A nanobody against a metal-binding protein

The surface this nanobody covers is a largely helical face of a small metal-binding protein, lined with leucines, methionines and aromatic rings among some polar side chains.

The target sequence: MKKEELVHLHLLLAQLKKYCEENELSCNFAKYNELGISPFQVHRSKEEHKQAVFVLGTELASLMVRSNNHLVSTR

The starting nanobody: QWQLVESGGGLVQAGGSLRLSCTASGFTFGKALLGWYRQTAGNEREWVAFILNQKLTAYADSVKGRFTISRDNAKNTVYLQMNSLKPEDTAVYYCAAFDILKMELSWGQGTPVTVSS

Co-folded model of the target and the binder:
């Protein structure tokens, strides 16, 4: 994957994380938060964004299994 | 890698509707993050919509309220229902599938959509 695609995925997953937190869904993003990276730090390496996407995507997938709640469509 | 095939594109008048389909071959979508992108000549691909499951969806502002993404895992198919189409929606539409575990992105060949005024 190109770096720009990874950064885009990171942004989308971060939007979903924000939705989950704001709606008090059963969220545990500690592993992602420990990475200390945000999608807005576009200067960070491709590998750092790739790790962020993997960790965040895995936590969101876990949440969907536990929650089974309807989420509002985002932008 | 998923092999993705889009269909359902064509010519439609403004205000009309189209339903795009994207079918994977060789394995099951079940865990994939699925999306639609579109591209006009001379421009970069533009994100349109994503779906993780039937409940977790996201849309670009330009299509919100008019387009609906959905998936049918039994048919290994993701759909984009496009309503209230505008000439600005004219583009080649691409299906994308992300395997989060392998960190692999797969693209379809694209299906052209033309919206006439």
């Amino acid at each position: 994957m190109k770096k720009e695609e990874l950064v885009h995925l990171h942004l989308l997953l971060a939007q979903l994380k924000k939705y989950c937190e704001e709606n008090e869904l059963s969220c545990n993003f500690a592993k992602y938060n420990e990475l200390g990276i945000s999608p807005f730090q576009v200067h960070r390496s491709k590998e750092e964004h790739k790790q962020a996407v993997f960790v965040l995507g895995t936590e969101l997938a876990s949440l969907m299994v536990r929650s089974n709640n309807h989420l509002v469509s985002t932008r | 890698q998923w092999q993705l095939v889009e269909s359902g594109g064509g010519l439609v008048q403004a205000g009309g509707s189209l339903r795009l389909s994207c079918t994977a071959s060789g394995f099951t979508f079940g865990k994939a993050l699925l999306g639609w992108y579109r591209q006009t000549a001379g421009n970069e691909r533009e994100w349109v919509a994503f779906i993780l499951n039937q409940k977790l969806t996201a849309y670009a502002d330009s299509v919100k309220g008019r387009f609906t993404i959905s998936r049918d895992n039994a048919k290994n198919t993701v759909y984009l229902q496009m309503n209230s189409l505008k000439p600005e929606d004219t583009a080649v539409y691409y299906c994308a599938a992300f395997d989060i575990l392998k960190m692999e992105l797969s693209w379809g060949q694209g299906t052209p959509v033309t919206v006439s005024s």

Numbering runs sequentially along each chain and follows no antibody scheme. All structures and changes in binding described here are computed predictions, not measurements. Each variant is made from the best design so far, the incumbent, and compared with it.

Variant 1 makes N53L and K55H in CDR2 and M103W in CDR3. The starting nanobody has no reliable placement on the target, so the old residues have no contacts to assign. Predicted binding is weaker. The variant cannot be placed either, which leaves the loss unexplained, and the starting design stays.

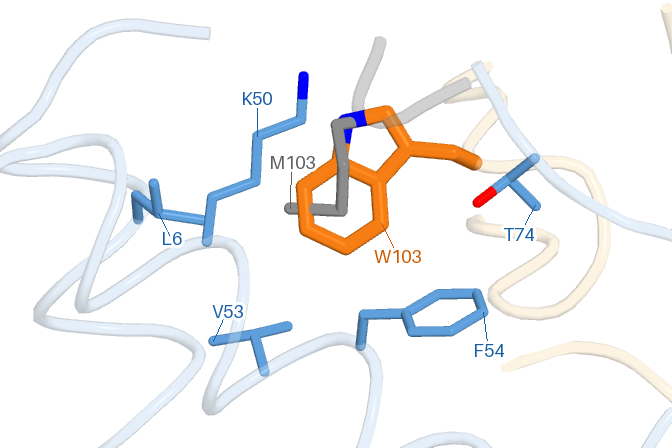
M103W is shown with target K50, V53 and F54, with the old side chain gray, the new one orange and target residues blue. Only one of the repeated predictions is pictured each time, with dashes for its possible hydrogen bonds; the text counts only contacts that most of the models share.

Variant 2 makes A58I in CDR2 and I100L and M103I in CDR3, again with no earlier contacts to go on. Predicted binding is far stronger, and this becomes the incumbent. The nanobody now has a defined seat: its I58 rests against target L12, Q15 and L16, its L100 against target L9, and its I103 against target K50, V53 and F54. These aliphatic side chains probably match the shape of the hydrophobic face, though no single edit can take the credit.

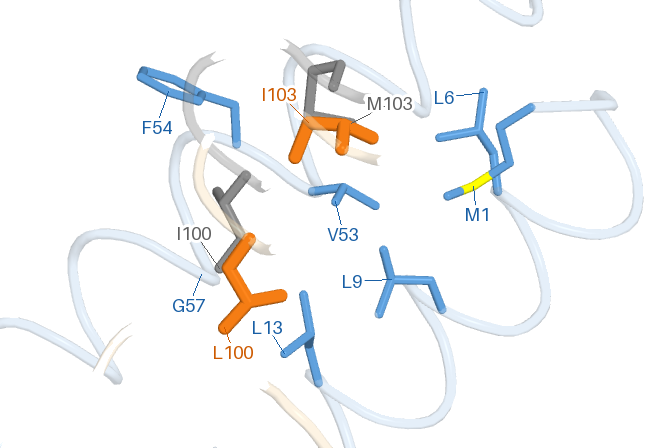
M103I and I100L are shown with target L9, V53 and F54.

Variant 3 pairs L56V in CDR2 with K102E in CDR3. L56 lies against target L16, Y19 and C20, while K102 has no lasting contact. The predicted effect is negative. The shorter valine keeps target Y19 and C20 but no longer reaches L16, so either reduced packing or the charge reversal could be responsible.

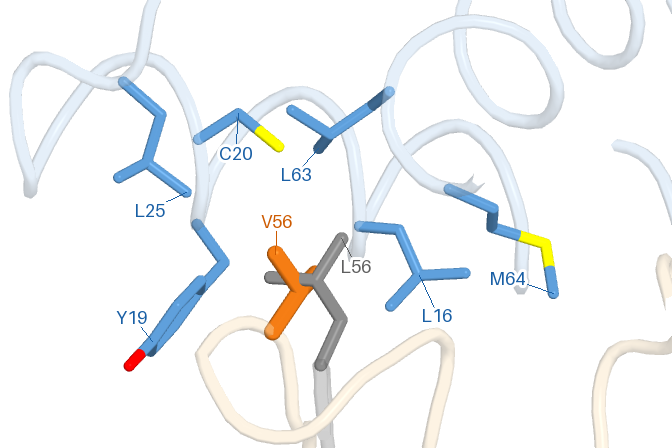
L56V is shown with target L16, Y19 and C20.

Variant 4 combines G30S in CDR1 with L56V and T57A in CDR2. G30 has no regular partner, L56 covers target L16, Y19 and C20, and T57 grazes target Y19. This is a poorer predicted binder. The serine brushes target M64, the alanine still grazes Y19, and the valine retains only Y19. Thinner packing may matter in this setting, but the edits cannot be separated.

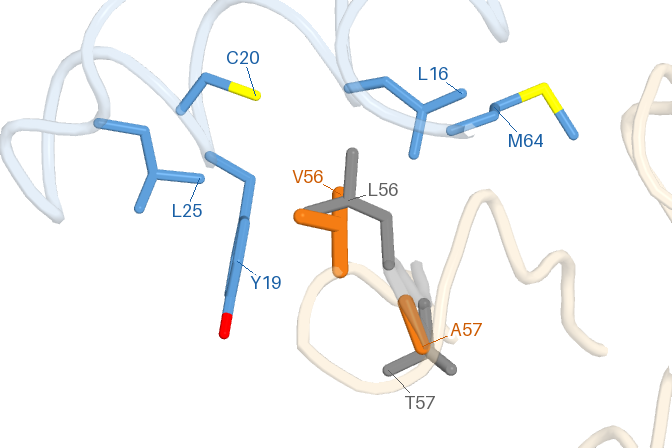
L56V and T57A appear beside target L16, Y19 and C20.

Variant 5 makes L52F in CDR2 and L101F in CDR3. L52 sits against target L16 and L60, and L101 just reaches target F54. Predicted affinity is much lower, and the nanobody loses its defined placement. A plausible reading is that an aromatic ring fits poorly where one or both leucines sit.

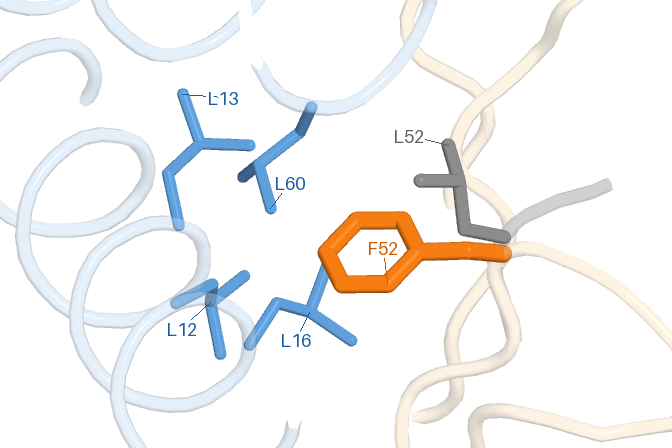
L52F, overlaid on the incumbent's pose, is shown with target L12, L13, L16 and L60.

Variant 6 edits every loop, with G30V, Q54L and I103M. G30 makes no consistent contact, Q54 skims target N68, and I103 presses on target K50, V53 and F54. The combination is predicted to impair binding severely, and no dependable complex emerges. Methionine also occupies position 103 in the unplaced starting design, which suggests that the compact, branched isoleucine suits this patch better.

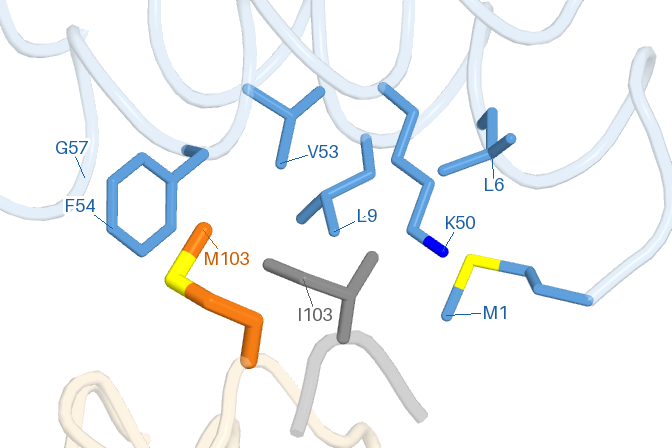
I103M is shown among target L6, L9, K50, V53 and F54.

Variant 7 makes K31M in CDR1, N53L and L56M in CDR2, and E104F in CDR3. K31 has no stable partner, N53 and E104 lightly touch target M64 and M1 respectively, and L56 meets target L16, Y19 and C20. Predicted binding is weaker. Binder M31 gains target A61 and M64, L53 settles on target M64, and F104 only skims target M1. Meanwhile binder M56 lacks target C20, and the unedited L52 loses target L60. The added hydrophobic contact seems to come at the expense of existing packing.

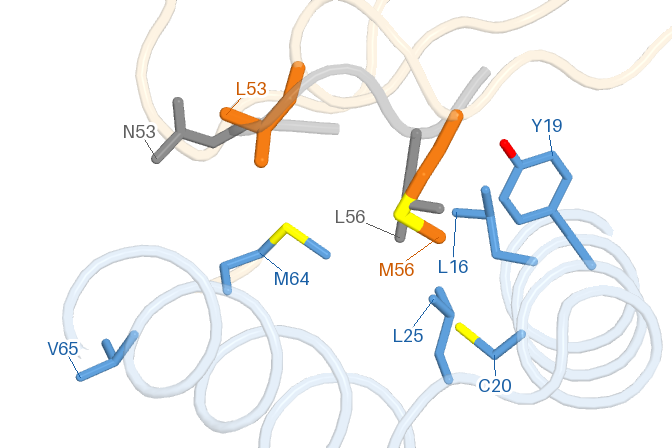
L56M and N53L are shown with target L16, Y19, C20 and M64.

Variant 8 carries L52I, Q54N and I103Q. L52 contacts target L16 and L60, Q54 grazes target N68, and I103 covers target K50, V53 and F54. The predicted effect is strongly negative, with no trustworthy placement. A polar amide on a mostly nonpolar patch is a likely liability, though the changed branching at binder position 52 may also contribute.

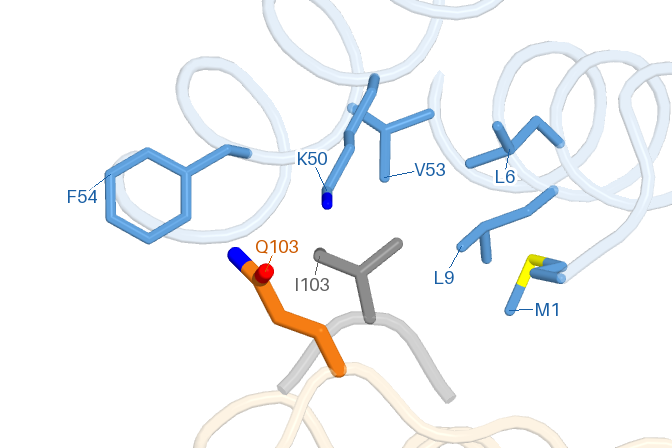
I103Q, overlaid on the incumbent's pose, appears with target K50, V53 and F54.

Variant 9 makes T57L and L100W, where T57 brushes target Y19 and L100 leans on target L9. It is a far poorer predicted binder, and its position on the target becomes uncertain. Tryptophan may be too bulky to lie against the helices here, but the other edit cannot be excluded.

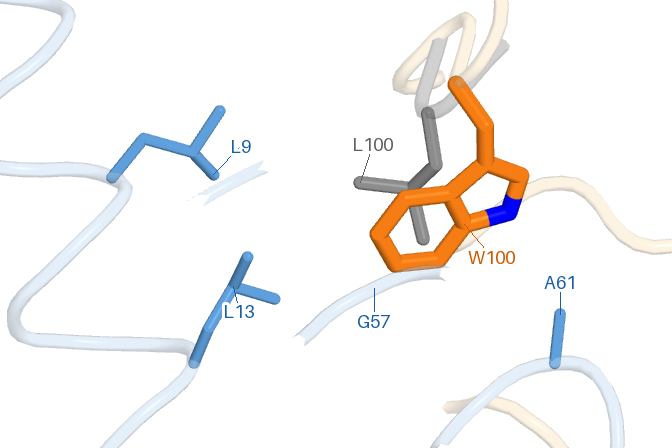
L100W is shown with target L9, L13, G57 and A61.

Variant 10 joins G30F to L52I. The glycine has no persistent contact, and the leucine rests on target L16 and L60. Predicted binding is much weaker, and the nanobody again lacks a clear seat. Isoleucine is the same size as leucine but branches nearer the backbone, so shape may matter at position 52. Replacing glycine with a large ring could equally disturb CDR1.

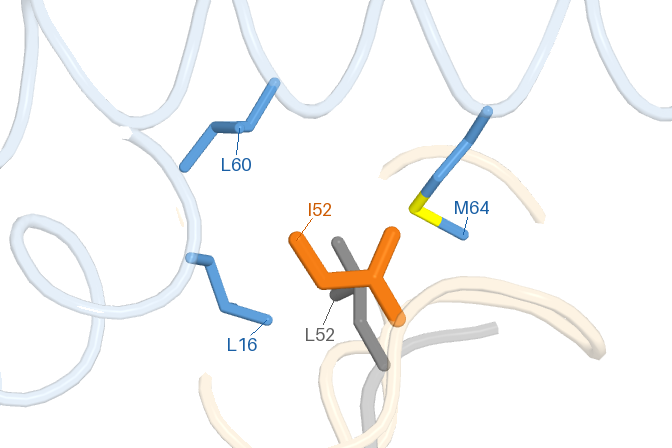
L52I appears with target L16, L60 and M64.

Variant 11 makes G30E and L33I in CDR1, L56E in CDR2 and F98N in CDR3. G30 has no fixed partner, but L33 lies on target L12 and L16, L56 on target L16, Y19 and C20, and F98 on target M1, L9 and L12. Predicted affinity is far lower, and no reliable arrangement remains. Burying charged or polar groups in place of hydrophobic ones costs hydration, which probably explains much of the loss.

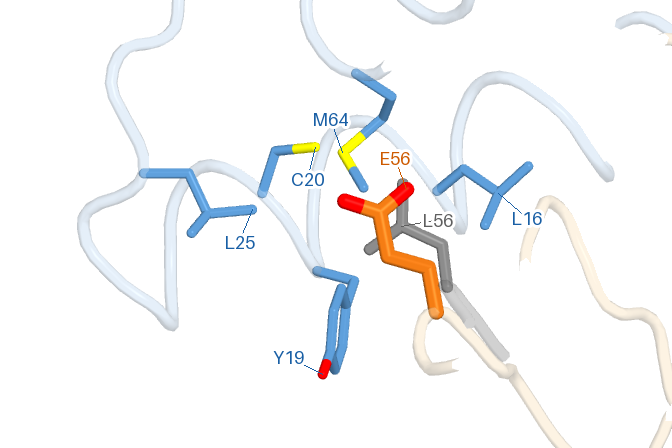
L56E, overlaid on the incumbent's pose, is shown with target L16, Y19 and C20.

Variant 12 carries G30S, N53T, Q54S and T57P. G30 makes no regular contact, and the CDR2 residues only graze target M64, N68 and Y19, in that order. These edits are predicted to impair binding greatly, and the complex is no longer well defined. Such light contacts do not explain the loss; proline may distort the CDR2 backbone.

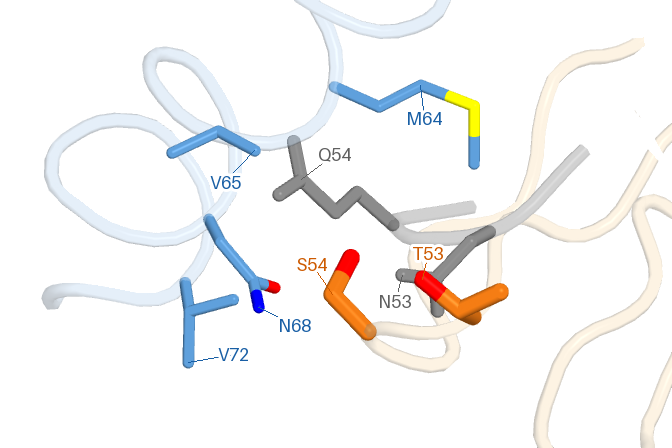
N53T and Q54S are shown with target M64, V65 and N68.

Variant 13 makes N53T, Q54S, L56V and E104R. L56 sits on target L16, Y19 and C20, while N53, Q54 and E104 skim target M64, N68 and M1 respectively. Predicted affinity is lower. The threonine lies more fully against target M64, but the valine gives up target L16, the serine and arginine find no lasting partners, and binder F98 loses target M1. The scattered losses may outweigh the gain.

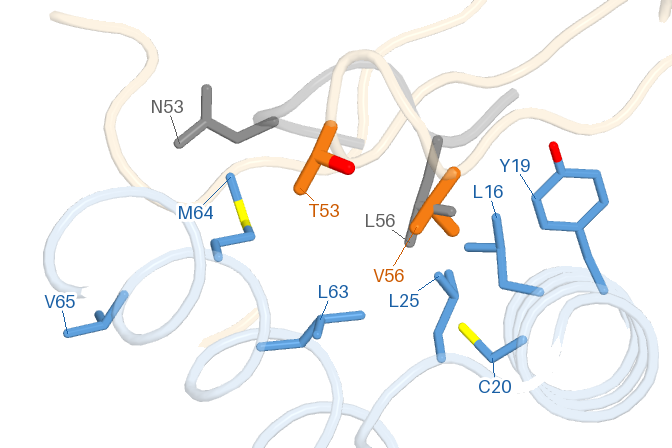
L56V and N53T appear with target L16, Y19, C20 and M64.

Variant 14 pairs K31V with L56Y. K31 has no consistent contact, and L56 covers target L16, Y19 and C20. Predicted binding is essentially unchanged, so the incumbent stays. The valine brushes target M64. The tyrosine keeps target Y19 and C20, trades L16 for L63 and hydrogen-bonds to target E24, which also forms a salt bridge with binder K55. Position 56 apparently has room for a ring, but the new polar contacts bring no net benefit.

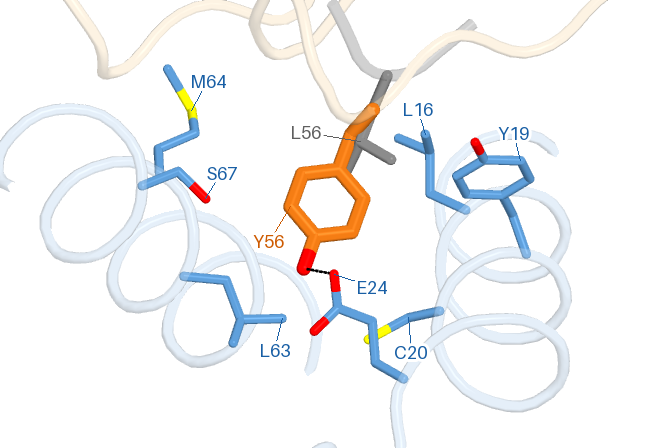
L56Y is shown with target Y19, C20, E24 and L63.

Variant 15 makes L52W, Q54S and L56V, all in CDR2. L52 meets target L16 and L60, Q54 just reaches target N68, and L56 meets target L16, Y19 and C20. The predicted effect is strongly negative, and the nanobody cannot be placed with confidence. Variant 13 keeps its seat with the same serine and valine, so the bulky tryptophan is the likeliest cause.

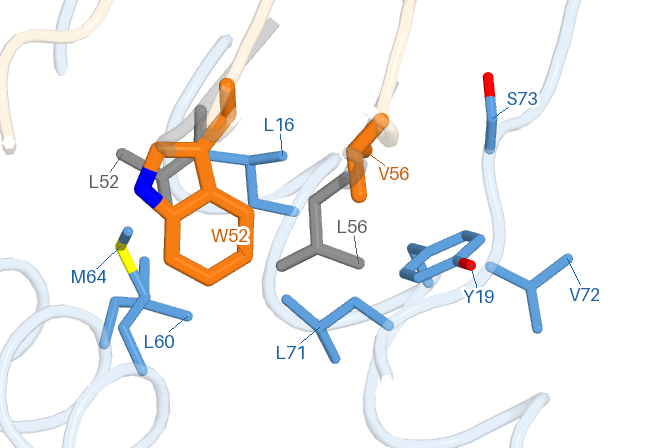
L52W and L56V are shown with target L16, Y19, L60 and M64.

Variant 16 combines G30S, N53T, T57A and F98Y. G30 has no regular partner, N53 grazes target M64, T57 grazes target Y19, and F98 lies across target M1, L9 and L12. This is a better predicted binder and becomes the incumbent. The tyrosine preserves the ring's contacts, the threonine sits against target M64, the serine brushes that same methionine, and the alanine lightly touches target L16 and Y19. Closer contact around target M64 with the other packing intact may explain the gain. Only F98Y has not appeared in a losing variant, but it is not tested alone.

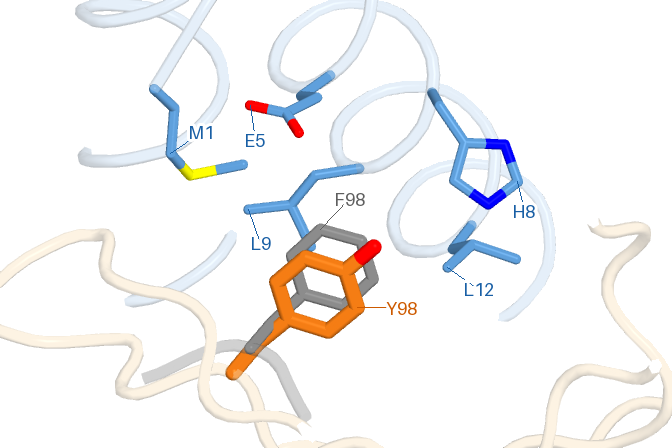
F98Y is shown with target M1, H8, L9 and L12.

Variant 17 makes L56V in CDR2 and L105G in CDR3. L56 still rests on target L16, Y19 and C20, and L105 skims target M1. The pair is predicted to improve binding, and both edits are carried forward. The valine holds only target Y19, but binder K55 gains a backbone hydrogen bond to that tyrosine, and binder L100 and L101 reach target G57 and A61 respectively. Framework W47 lets go of target Q15, and binder I58 of target L12. The nanobody seems to settle differently, perhaps because glycine frees CDR3. Since the earlier variants with L56V all lose, its effect probably depends on the accompanying residues.

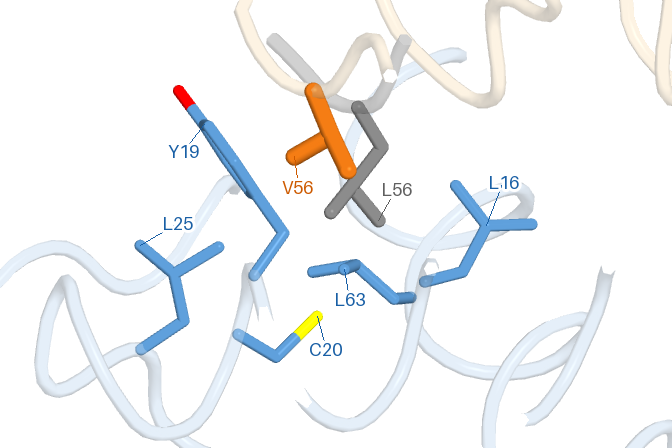
L56V appears with target L16, Y19, C20 and L63.

Variant 18 makes K31Q in CDR1 and D99L in CDR3. In this incumbent K31 grazes target M64, and D99 has no lasting contact. Predicted affinity is about the same, and neither edit is kept. The glutamine brushes target M64 and V65, the new leucine finds no stable partner, and binder L101 gains target T58. Both edited positions seem too peripheral to matter much here.

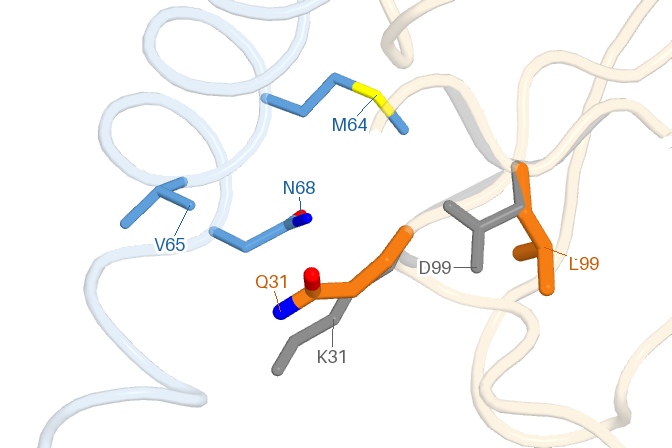
K31Q and D99L are shown with target M64, V65 and N68.

The best design overall is variant 17, a far better predicted binder than the start, with a confidently modelled interface. It carries G30S, N53T, L56V, T57A, A58I, F98Y, I100L, M103I and L105G.

Its sequence: QWQLVESGGGLVQAGGSLRLSCTASGFTFSKALLGWYRQTAGNEREWVAFILTQKVAIYADSVKGRFTISRDNAKNTVYLQMNSLKPEDTAVYYCAAYDLLKIEGSWGQGTPVTVSS

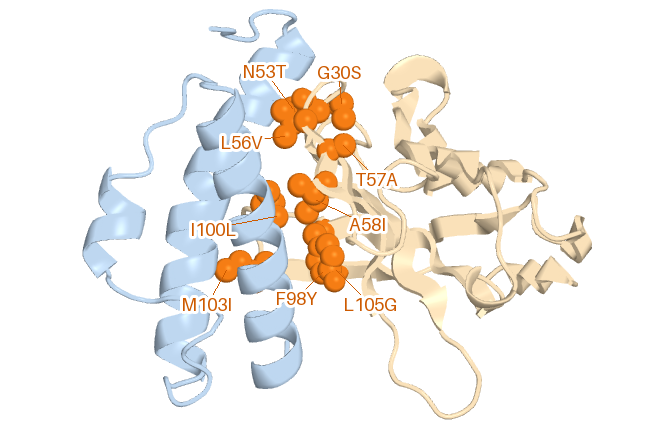
The whole final complex has the target in pale blue, the nanobody in pale orange and the side chains that differ from the start as orange spheres.

The predictions favor a binder that covers this helical face with closely fitting, mostly medium-sized hydrophobic side chains. The largest gain comes with a set of aliphatic residues, which in the final complex are I58 on target Q15 and L16, L100 on target L13 and G57, and I103 on target M1, K50, V53 and F54. Leucines fill in around them, with L33 on target L16, L52 on target L60 and M64, and L101 on target A61. Aromatic rings cover the target's N-terminal stretch: framework Y37 hydrogen-bonds to target H8, W47 lies on target H8 and L12, F50 on target L12, and Y98 on target M1 and L9. Smaller residues suit the margins, with threonine at binder position 53 against target M64 and S67, and valine at 56 against target Y19 when glycine occupies 105.

The predictions disfavor replacing binder L52, since every variant that does so fares far worse. They also argue against tryptophan at 100, anything tried other than isoleucine at 103, proline at 57, glutamate at 56 and asparagine at 98, although each of these warnings rests on combined edits. Extra hydrophobic or polar contacts do not reliably help, and on this surface predicted binding appears to depend more on how the side chains fit together than on how much of the target they touch.